Interviewer: The target is a glycosyltransferase from Acidithiobacillus ferrooxidans: MTASIIVPCHNESGSLQTLYTRVRAVMDEAGEPWEMICVNDGSGDDTLLQLIALHHQDRRVRVIDLSRNFGKEAALTAGLDAAQGEAAIPLD

The starting nanobody, numbered sequentially along the chain, is: QVQLVESGGGLVQAGGSLRLSCAASGRISGVNAYGWFRQAPGKEREIVGAIRRDGEPTYYADSVRGRVTISRDYAQNTVYLQMNSLKPEDTAVYYCAAIRIYRGGMAYLRRVEYYWGQGTQVTVSS

A model of the two together, with the target as the first chain:
């Protein structure tokens, strides 16, 4: 069963690498196919650039770039709409 | 279409410096970021760093942090990569990329697209 991890991101420069490492470790250990849909919600720091770097490194990371900060619920909705997995798992 | 032309590569001794240029032209509206990437023989293309279209946030990979700077000349639509304290490990073909993240409807999934230049060789001798 393919899992879609939905991650709203607003100014996550300091936490994004750690979150990715943890998601990868958990999902790879579970042995399920997975994707991590990261929604850049109008960040002002280097969050978007880090997301682009993660996508380049690991294509299971997908990026949605919102035109401005719409808030966590809108970002989560955008990620859920793009999810291709059989299960969708929103993260904080 | 976006067209990118890199220049500035060459042979340099370890400890030296080099400045790469990437001239962007064509349909540059909608570009979210510009990036510098490199590919050493036998390795995958890796990001060196990136700069947002609007210029303020920059990102650098850990392997080059503190040794490189990305900047833009907006009037000439040019992106620069200044590299200092070069090491033999920095030997690679360096590519400029324009990075677009499309926001389509449900039928056209949001995706990252890269528009690549032809690359410029940087060789760092020991």
């Amino acid at each position: 069963m393919t899992a879609s991890i939905i991650v709203p991101c607003h100014n996550e420069s300091g936490s994004l690498q750690t979150l990715y490492t943890r998601v990868r470790a958990v999902m790879d250990e579970a042995g399920e196919p997975w994707e991590m849909i990261c929604v850049n919600d109008g960040s002002g720091d280097d969050t978007l650039l880090q997301l682009i770097a993660l996508h380049h490194q690991d294509r299971r990371v997908r990026v949605i770039d919102l035109s401005r900060n719409f808030g966590k619920e809108a970002a989560l909705t955008a990620g859920l709409d793009a999810a291709q997995g059989e299960a969708a798992i929103p993260l904080d | 279409q976006v067209q990118l032309v890199e220049s500035g590569g060459g042979l340099v001794q370890a400890g030296g410096s080099l400045r790469l240029s990437c001239a962007a032209s064509g349909r540059i509206s909608g570009v979210n970021a510009y990036g510098w990437f490199r590919q050493a023989p036998g390795k995958e293309r890796e990001i060196v760093g990136a700069i947002r279209r609007d210029g303020e946030p920059t990102y650098y990979a850990d392997s080059v942090r503190g040794r490189v700077t990305i900047s833009r000349d907006y009037a000439q639509n040019t992106v620069y990569l200044q590299m200092n304290s070069l090491k033999p490990e920095d030997t690679a073909v360096y590519y400029c990329a324009a990075i677009r993240i499309y926001r389509g409807g449900m039928a056209y999934l949001r995706r990252v697209e890269y528009y690549w230049g032809q690359g410029t060789q940087v060789t760092v001798s020991s």

Designer: Every structure and outcome here is a computed prediction, not a laboratory measurement.

Interviewer: Take I51G/R52K in the binder's CDR2. Ile51 grazes target Leu49, while Arg52 lies against target Leu48 and Leu49 and hydrogen-bonds to the Ser43 backbone. What happens?

Designer: The design is predicted to bind far more weakly, with no reliable placement. Lysine keeps the charge but lacks arginine's broad hydrogen-bonding tip, and glycine may loosen the strand. Either could be responsible, and the starting sequence remains the template.

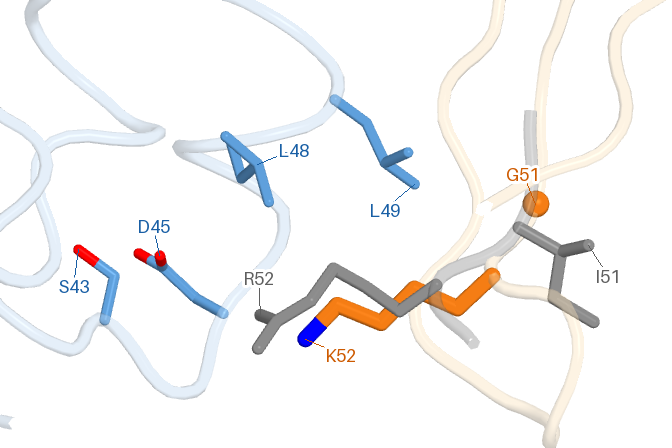
R52K and I51G near target Ser43, Leu48 and Leu49, with old side chains gray, new ones orange and target residues blue. These views use one predicted model apiece and draw its polar contacts as dashes; the text follows the consensus of the predictions, so the two can differ.

Interviewer: What about N32L/R52F/I99K? Alongside Arg52, this replaces CDR1's Asn32, which hydrogen-bonds to target Asp65, and CDR3's Ile99, which rests on target Ile52.

Designer: The predicted effect is strongly negative, leaving the binding mode uncertain. Leucine and phenylalanine cannot make side-chain hydrogen bonds, and lysine brings charge to a hydrophobic contact, so there are several plausible causes.

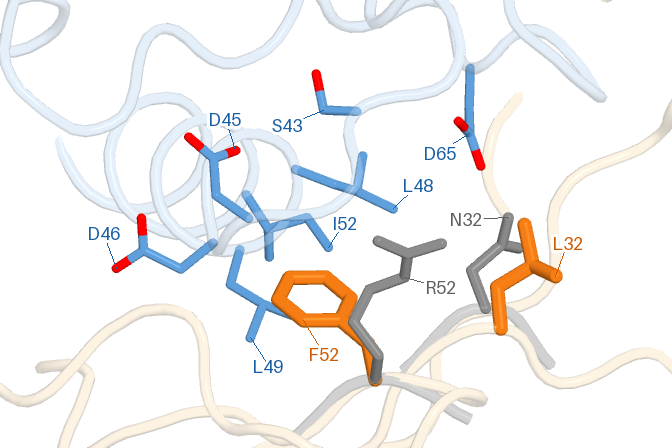
R52F and N32L, overlaid on the earlier pose, near target Leu48, Leu49 and Asp65.

Interviewer: In CDR3, Leu109 brushes target Arg62 and Ala82, Arg110 meets target Ile64, and Tyr114 meets target His55. How does L109W/R110G/Y114Q fare?

Designer: It is predicted to be neutral, so the template stands. Trp109 covers target Ile64 and Ala82 and makes a backbone hydrogen bond with Arg62. Gly110 keeps only faint contact, and Gln114 hydrogen-bonds to target Arg59. Binder Trp116 gains target His56, while binder Arg52 loses its Ser43 bond. Gains and losses may cancel.

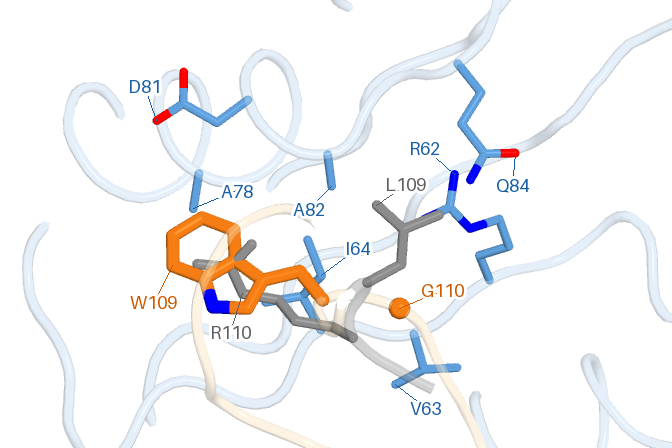
L109W and R110G beside target Arg62, Ile64 and Ala82.

Interviewer: And A33M? This CDR1 alanine only skims target Leu49 and Ile52.

Designer: That is expected to be a weaker binder, without a dependable pose. Methionine suits hydrophobic neighbors, but there may be too little room for it.

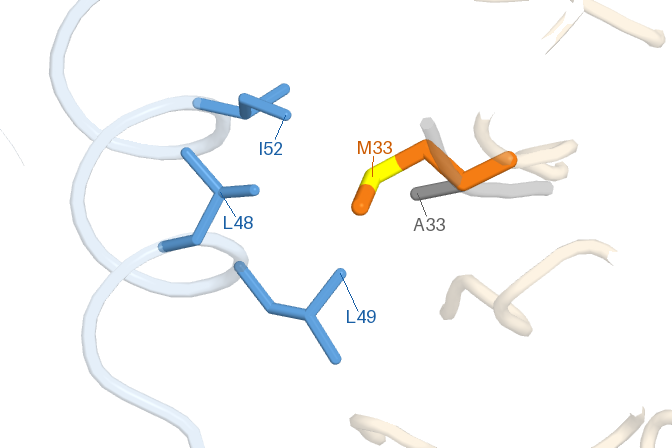
A33M near target Leu48, Leu49 and Ile52.

Interviewer: I51G/Y59W pairs the glycine with a change at CDR2's Tyr59, which lies across Leu49, Gln50 and Ala53 of a target helix. What is the result?

Designer: It is predicted to be deleterious, and no clear complex emerges. Tryptophan may be too bulky, but both designs containing Gly51 fare poorly, so I cannot single out the ring.

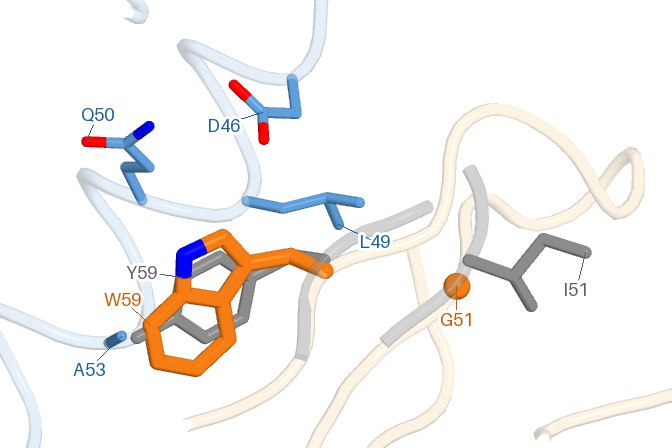
Y59W and I51G near target Leu49, Gln50 and Ala53.

Interviewer: Binder Ala50, also in CDR2, sits against target Leu49. What does A50R do?

Designer: Binding is predicted to be much weaker, with no trustworthy pose. A long, charged side chain probably cannot fit where a methyl group meets leucine.

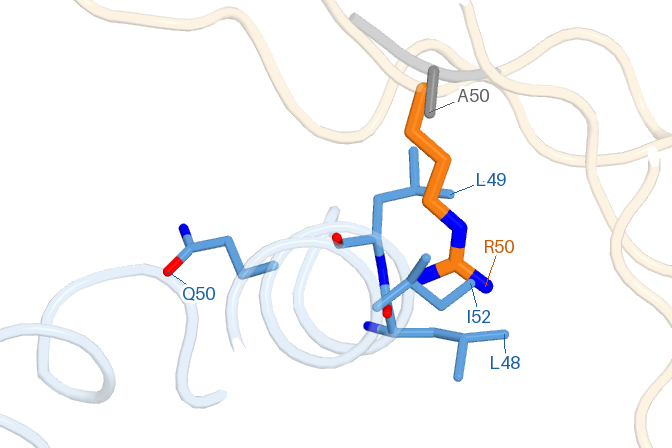
A50R, superimposed on the earlier pose, near target Leu48, Leu49 and Ile52.

Interviewer: How about R52Y/Y114R, changing the binder's contacts with target Ser43, Leu48 and Leu49 at one end and His55 at the other?

Designer: The predicted effect is sharply negative, and the docking is unresolved. Tyrosine may not reproduce arginine's flexible reach, or a charge may sit poorly beside the target's histidines.

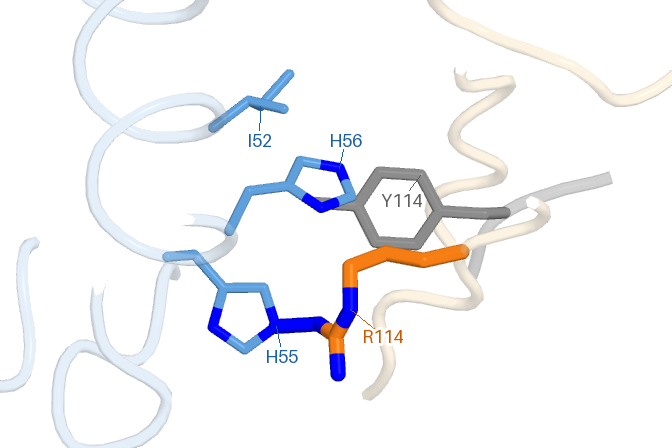
Y114R near target Ile52, His55 and His56.

Interviewer: Consider P57A/Y114H. CDR2's Pro57 leans on the target loop at Asp45 and Asp46, and Tyr114 on target His55.

Designer: Predicted binding is essentially unchanged, and the template stays. Ala57 retains target Asp46, His114 lightly touches target His55 and His56, and binder Arg52 gains a hydrogen bond to the Asp45 backbone. That bond may offset the reduced packing.

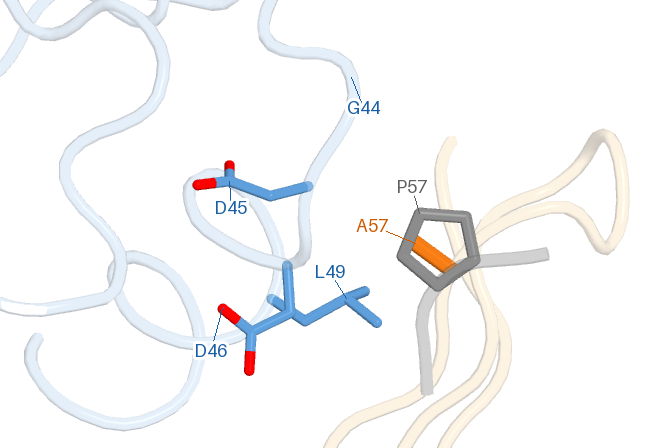
P57A beside target Asp45 and Asp46.

Interviewer: What of R110K alone, where the binder's arginine lies on target Ile64?

Designer: It is predicted to bind more weakly and has no convincing pose. The charge is preserved, which suggests that charge alone is not what this spot needs.

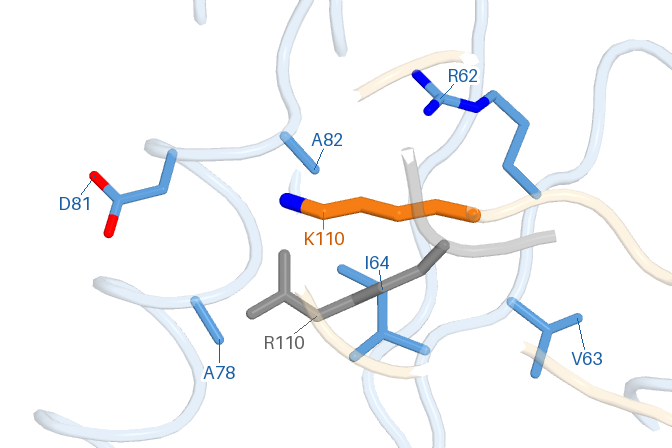
R110K near target Arg62, Val63 and Ile64.

Interviewer: Y108P/Y114F replaces two CDR3 tyrosines. Tyr108 has no persistent target contact, and Tyr114 rests on target His55. How does it do?

Designer: This is expected to be a much stronger binder, and it becomes the template. Phe114 nestles among target Ile52, His55 and His56, Pro108 grazes target Arg62 and Ala82, and binder Trp116 reaches His56. The binder gives up hydrogen bonds from Arg45 to His56 and Arg52 to Ser43, plus Ile101's contact with Val63. Dropping the hydroxyl may let the ring seat better, and proline may stiffen the loop, but their contributions cannot be separated.

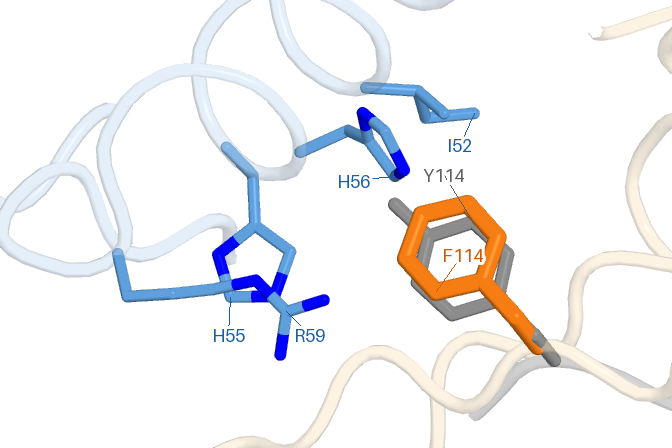
Y114F beside target Ile52, His55 and His56.

Interviewer: From there, what about R52S/P108T/F114N? Binder Arg52 still lies on target Leu48 and Leu49, and the other two make the contacts you just described.

Designer: It is predicted to be highly deleterious, with no settled pose. Small polar residues probably surrender packing surface, and any rigidity from proline goes too.

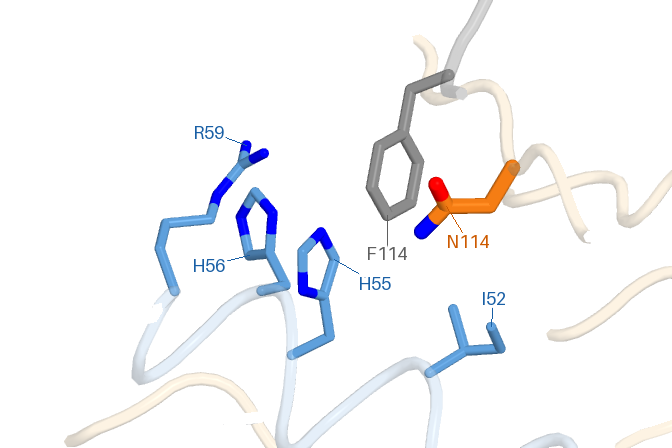
F114N near target Ile52, His55 and His56.

Interviewer: R52W/T58Y/Y59M is all in CDR2. Arg52 contacts the target's leucine pair, Thr58 skims target Asp46 and Leu49, and Tyr59 covers target Leu49, Gln50 and Ala53. What follows?

Designer: Far weaker binding is predicted, and the placement is unreliable. The new rings may crowd the helix, while methionine lacks tyrosine's flat face.

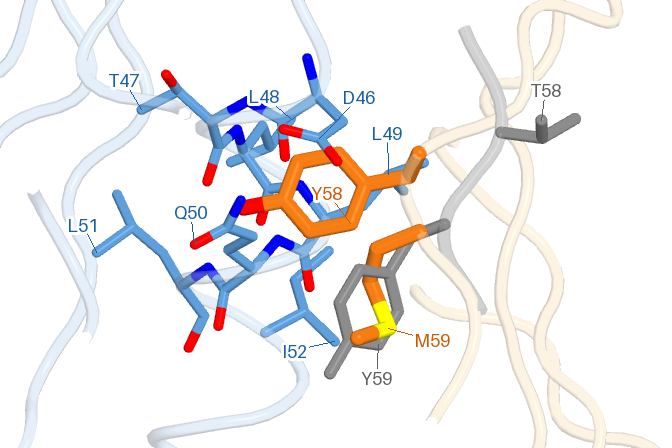
Y59M and T58Y, overlaid on the earlier pose, near target Asp46, Leu49 and Gln50.

Interviewer: And I99A, at the binder isoleucine that meets target Ile52?

Designer: The predicted effect is strongly negative, with no credible complex. This lone substitution suggests that hydrophobic bulk matters here, whether for covering target Ile52 or supporting CDR3.

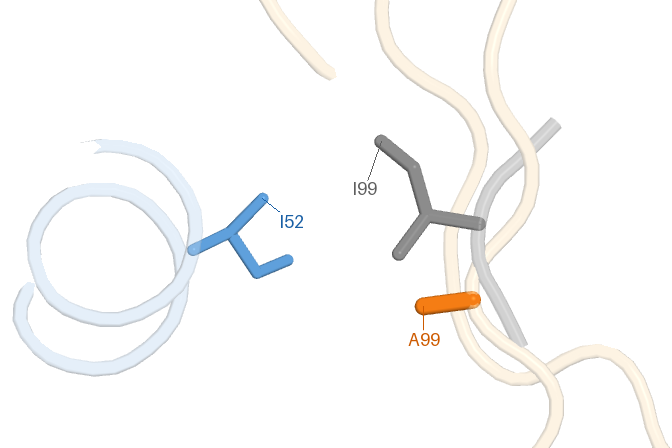
I99A next to target Ile52.

Interviewer: What does R110H do in place of the binder arginine on target Ile64?

Designer: It is predicted to bind more tightly and becomes the template. His110 also rests on Ile64, so the contacts do not explain the gain. A compact, mostly uncharged ring may fit this strand better than arginine or lysine.

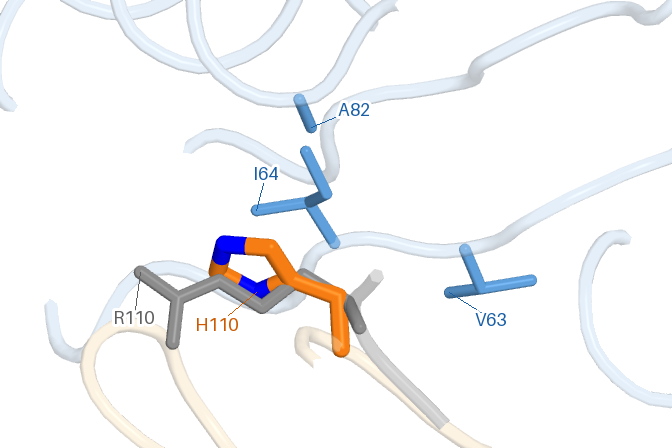
R110H beside target Val63, Ile64 and Ala82.

Interviewer: Now D54N/V112I. CDR2's Asp54 makes no lasting target contact, while CDR3's Val112 touches target His55 and Val63.

Designer: The pair is predicted to be beneficial, and both enter the template. Ile112 keeps those contacts and adds target Ile52, plausibly filling space with its extra carbon. Asn54 stays off the target, though removing a negative charge could also help against this acidic site.

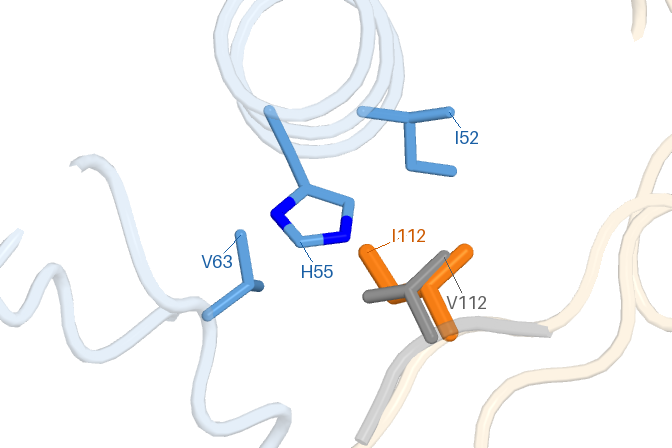
V112I among target Ile52, His55 and Val63.

Interviewer: How does R52N/Y59N compare? Binder Arg52 lies on target Leu48 and Leu49, and Tyr59 now spans target Asp46, Leu49, Gln50 and Ala53.

Designer: It is expected to be a far weaker binder, with its orientation in doubt. Short, polar asparagines probably leave Leu49 poorly covered.

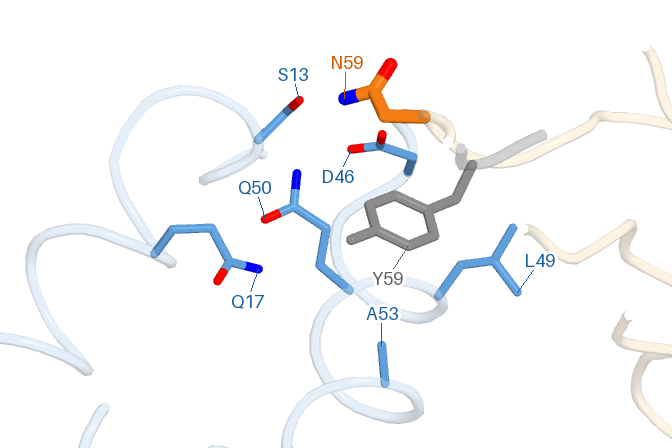
Y59N, superimposed on the earlier pose, near target Asp46, Leu49, Gln50 and Ala53.

Interviewer: What about I101L/A107L/L109Y in CDR3? Ile101 contacts target Leu48 and Ile52, while Ala107 and Leu109 have no consistent partner in this template.

Designer: The predicted effect is positive, and all three are kept. Tyr109 lies against target Ile37, Arg62 and Ile64 and hydrogen-bonds to Arg62. Leu101 adds target Asp65, binder Pro108 reaches target Gln84, and Leu107 stays clear. Tyrosine's combination of ring and polar tip plausibly suits these strands, though its effect is not isolated.

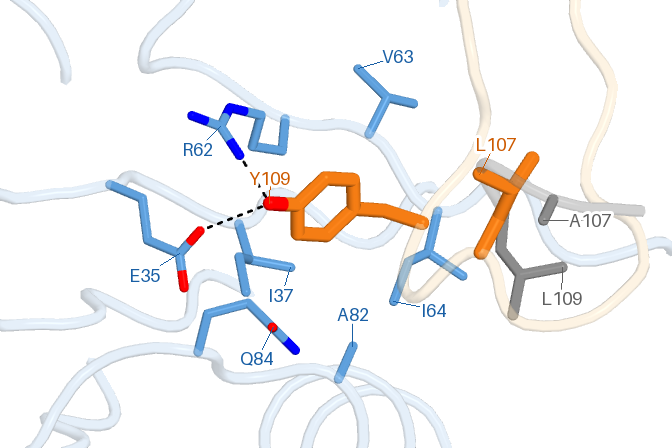
L109Y and A107L near target Ile37, Arg62 and Ile64, with the old binder overlaid on the new pose.

Interviewer: Which design comes out best overall?

Designer: That one, carrying D54N/I101L/A107L/Y108P/L109Y/R110H/V112I/Y114F. It has a confidently modelled interface and is predicted to bind far more tightly than the start.

Its sequence is: QVQLVESGGGLVQAGGSLRLSCAASGRISGVNAYGWFRQAPGKEREIVGAIRRNGEPTYYADSVRGRVTISRDYAQNTVYLQMNSLKPEDTAVYYCAAIRLYRGGMLPYHRIEFYWGQGTQVTVSS

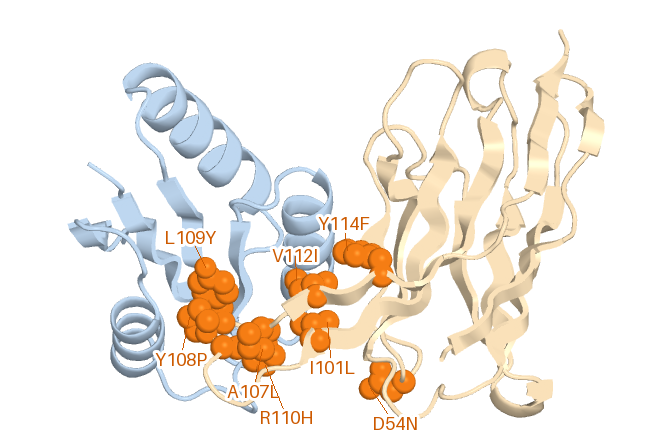
The final complex, with the target pale blue, the binder pale orange and side chains that differ from the start as orange spheres.

Interviewer: So what does this target want from a binder?

Designer: The predictions favor close, largely hydrophobic coverage of its helix from Leu48 to His56. Binder Ile99, Leu101, Ile112 and Phe114 surround target Ile52, while Phe114 and framework Phe37 and Trp116 meet target His56. Target Leu49 takes a small residue at binder position 50, flanked by Arg52 and Tyr59.

On the target's strands, they favor an aromatic residue at binder position 109 and histidine at 110. In the final model, His110 covers target Ile64 and hydrogen-bonds to the backbones of Val63 and Asp65.

They disfavor methionine at binder position 33, arginine at 50, alanine at 99 and lysine at 110. Every design replacing Arg52 or Tyr59 is also predicted to bind more weakly, but always alongside other substitutions, so the case for keeping those two is less direct.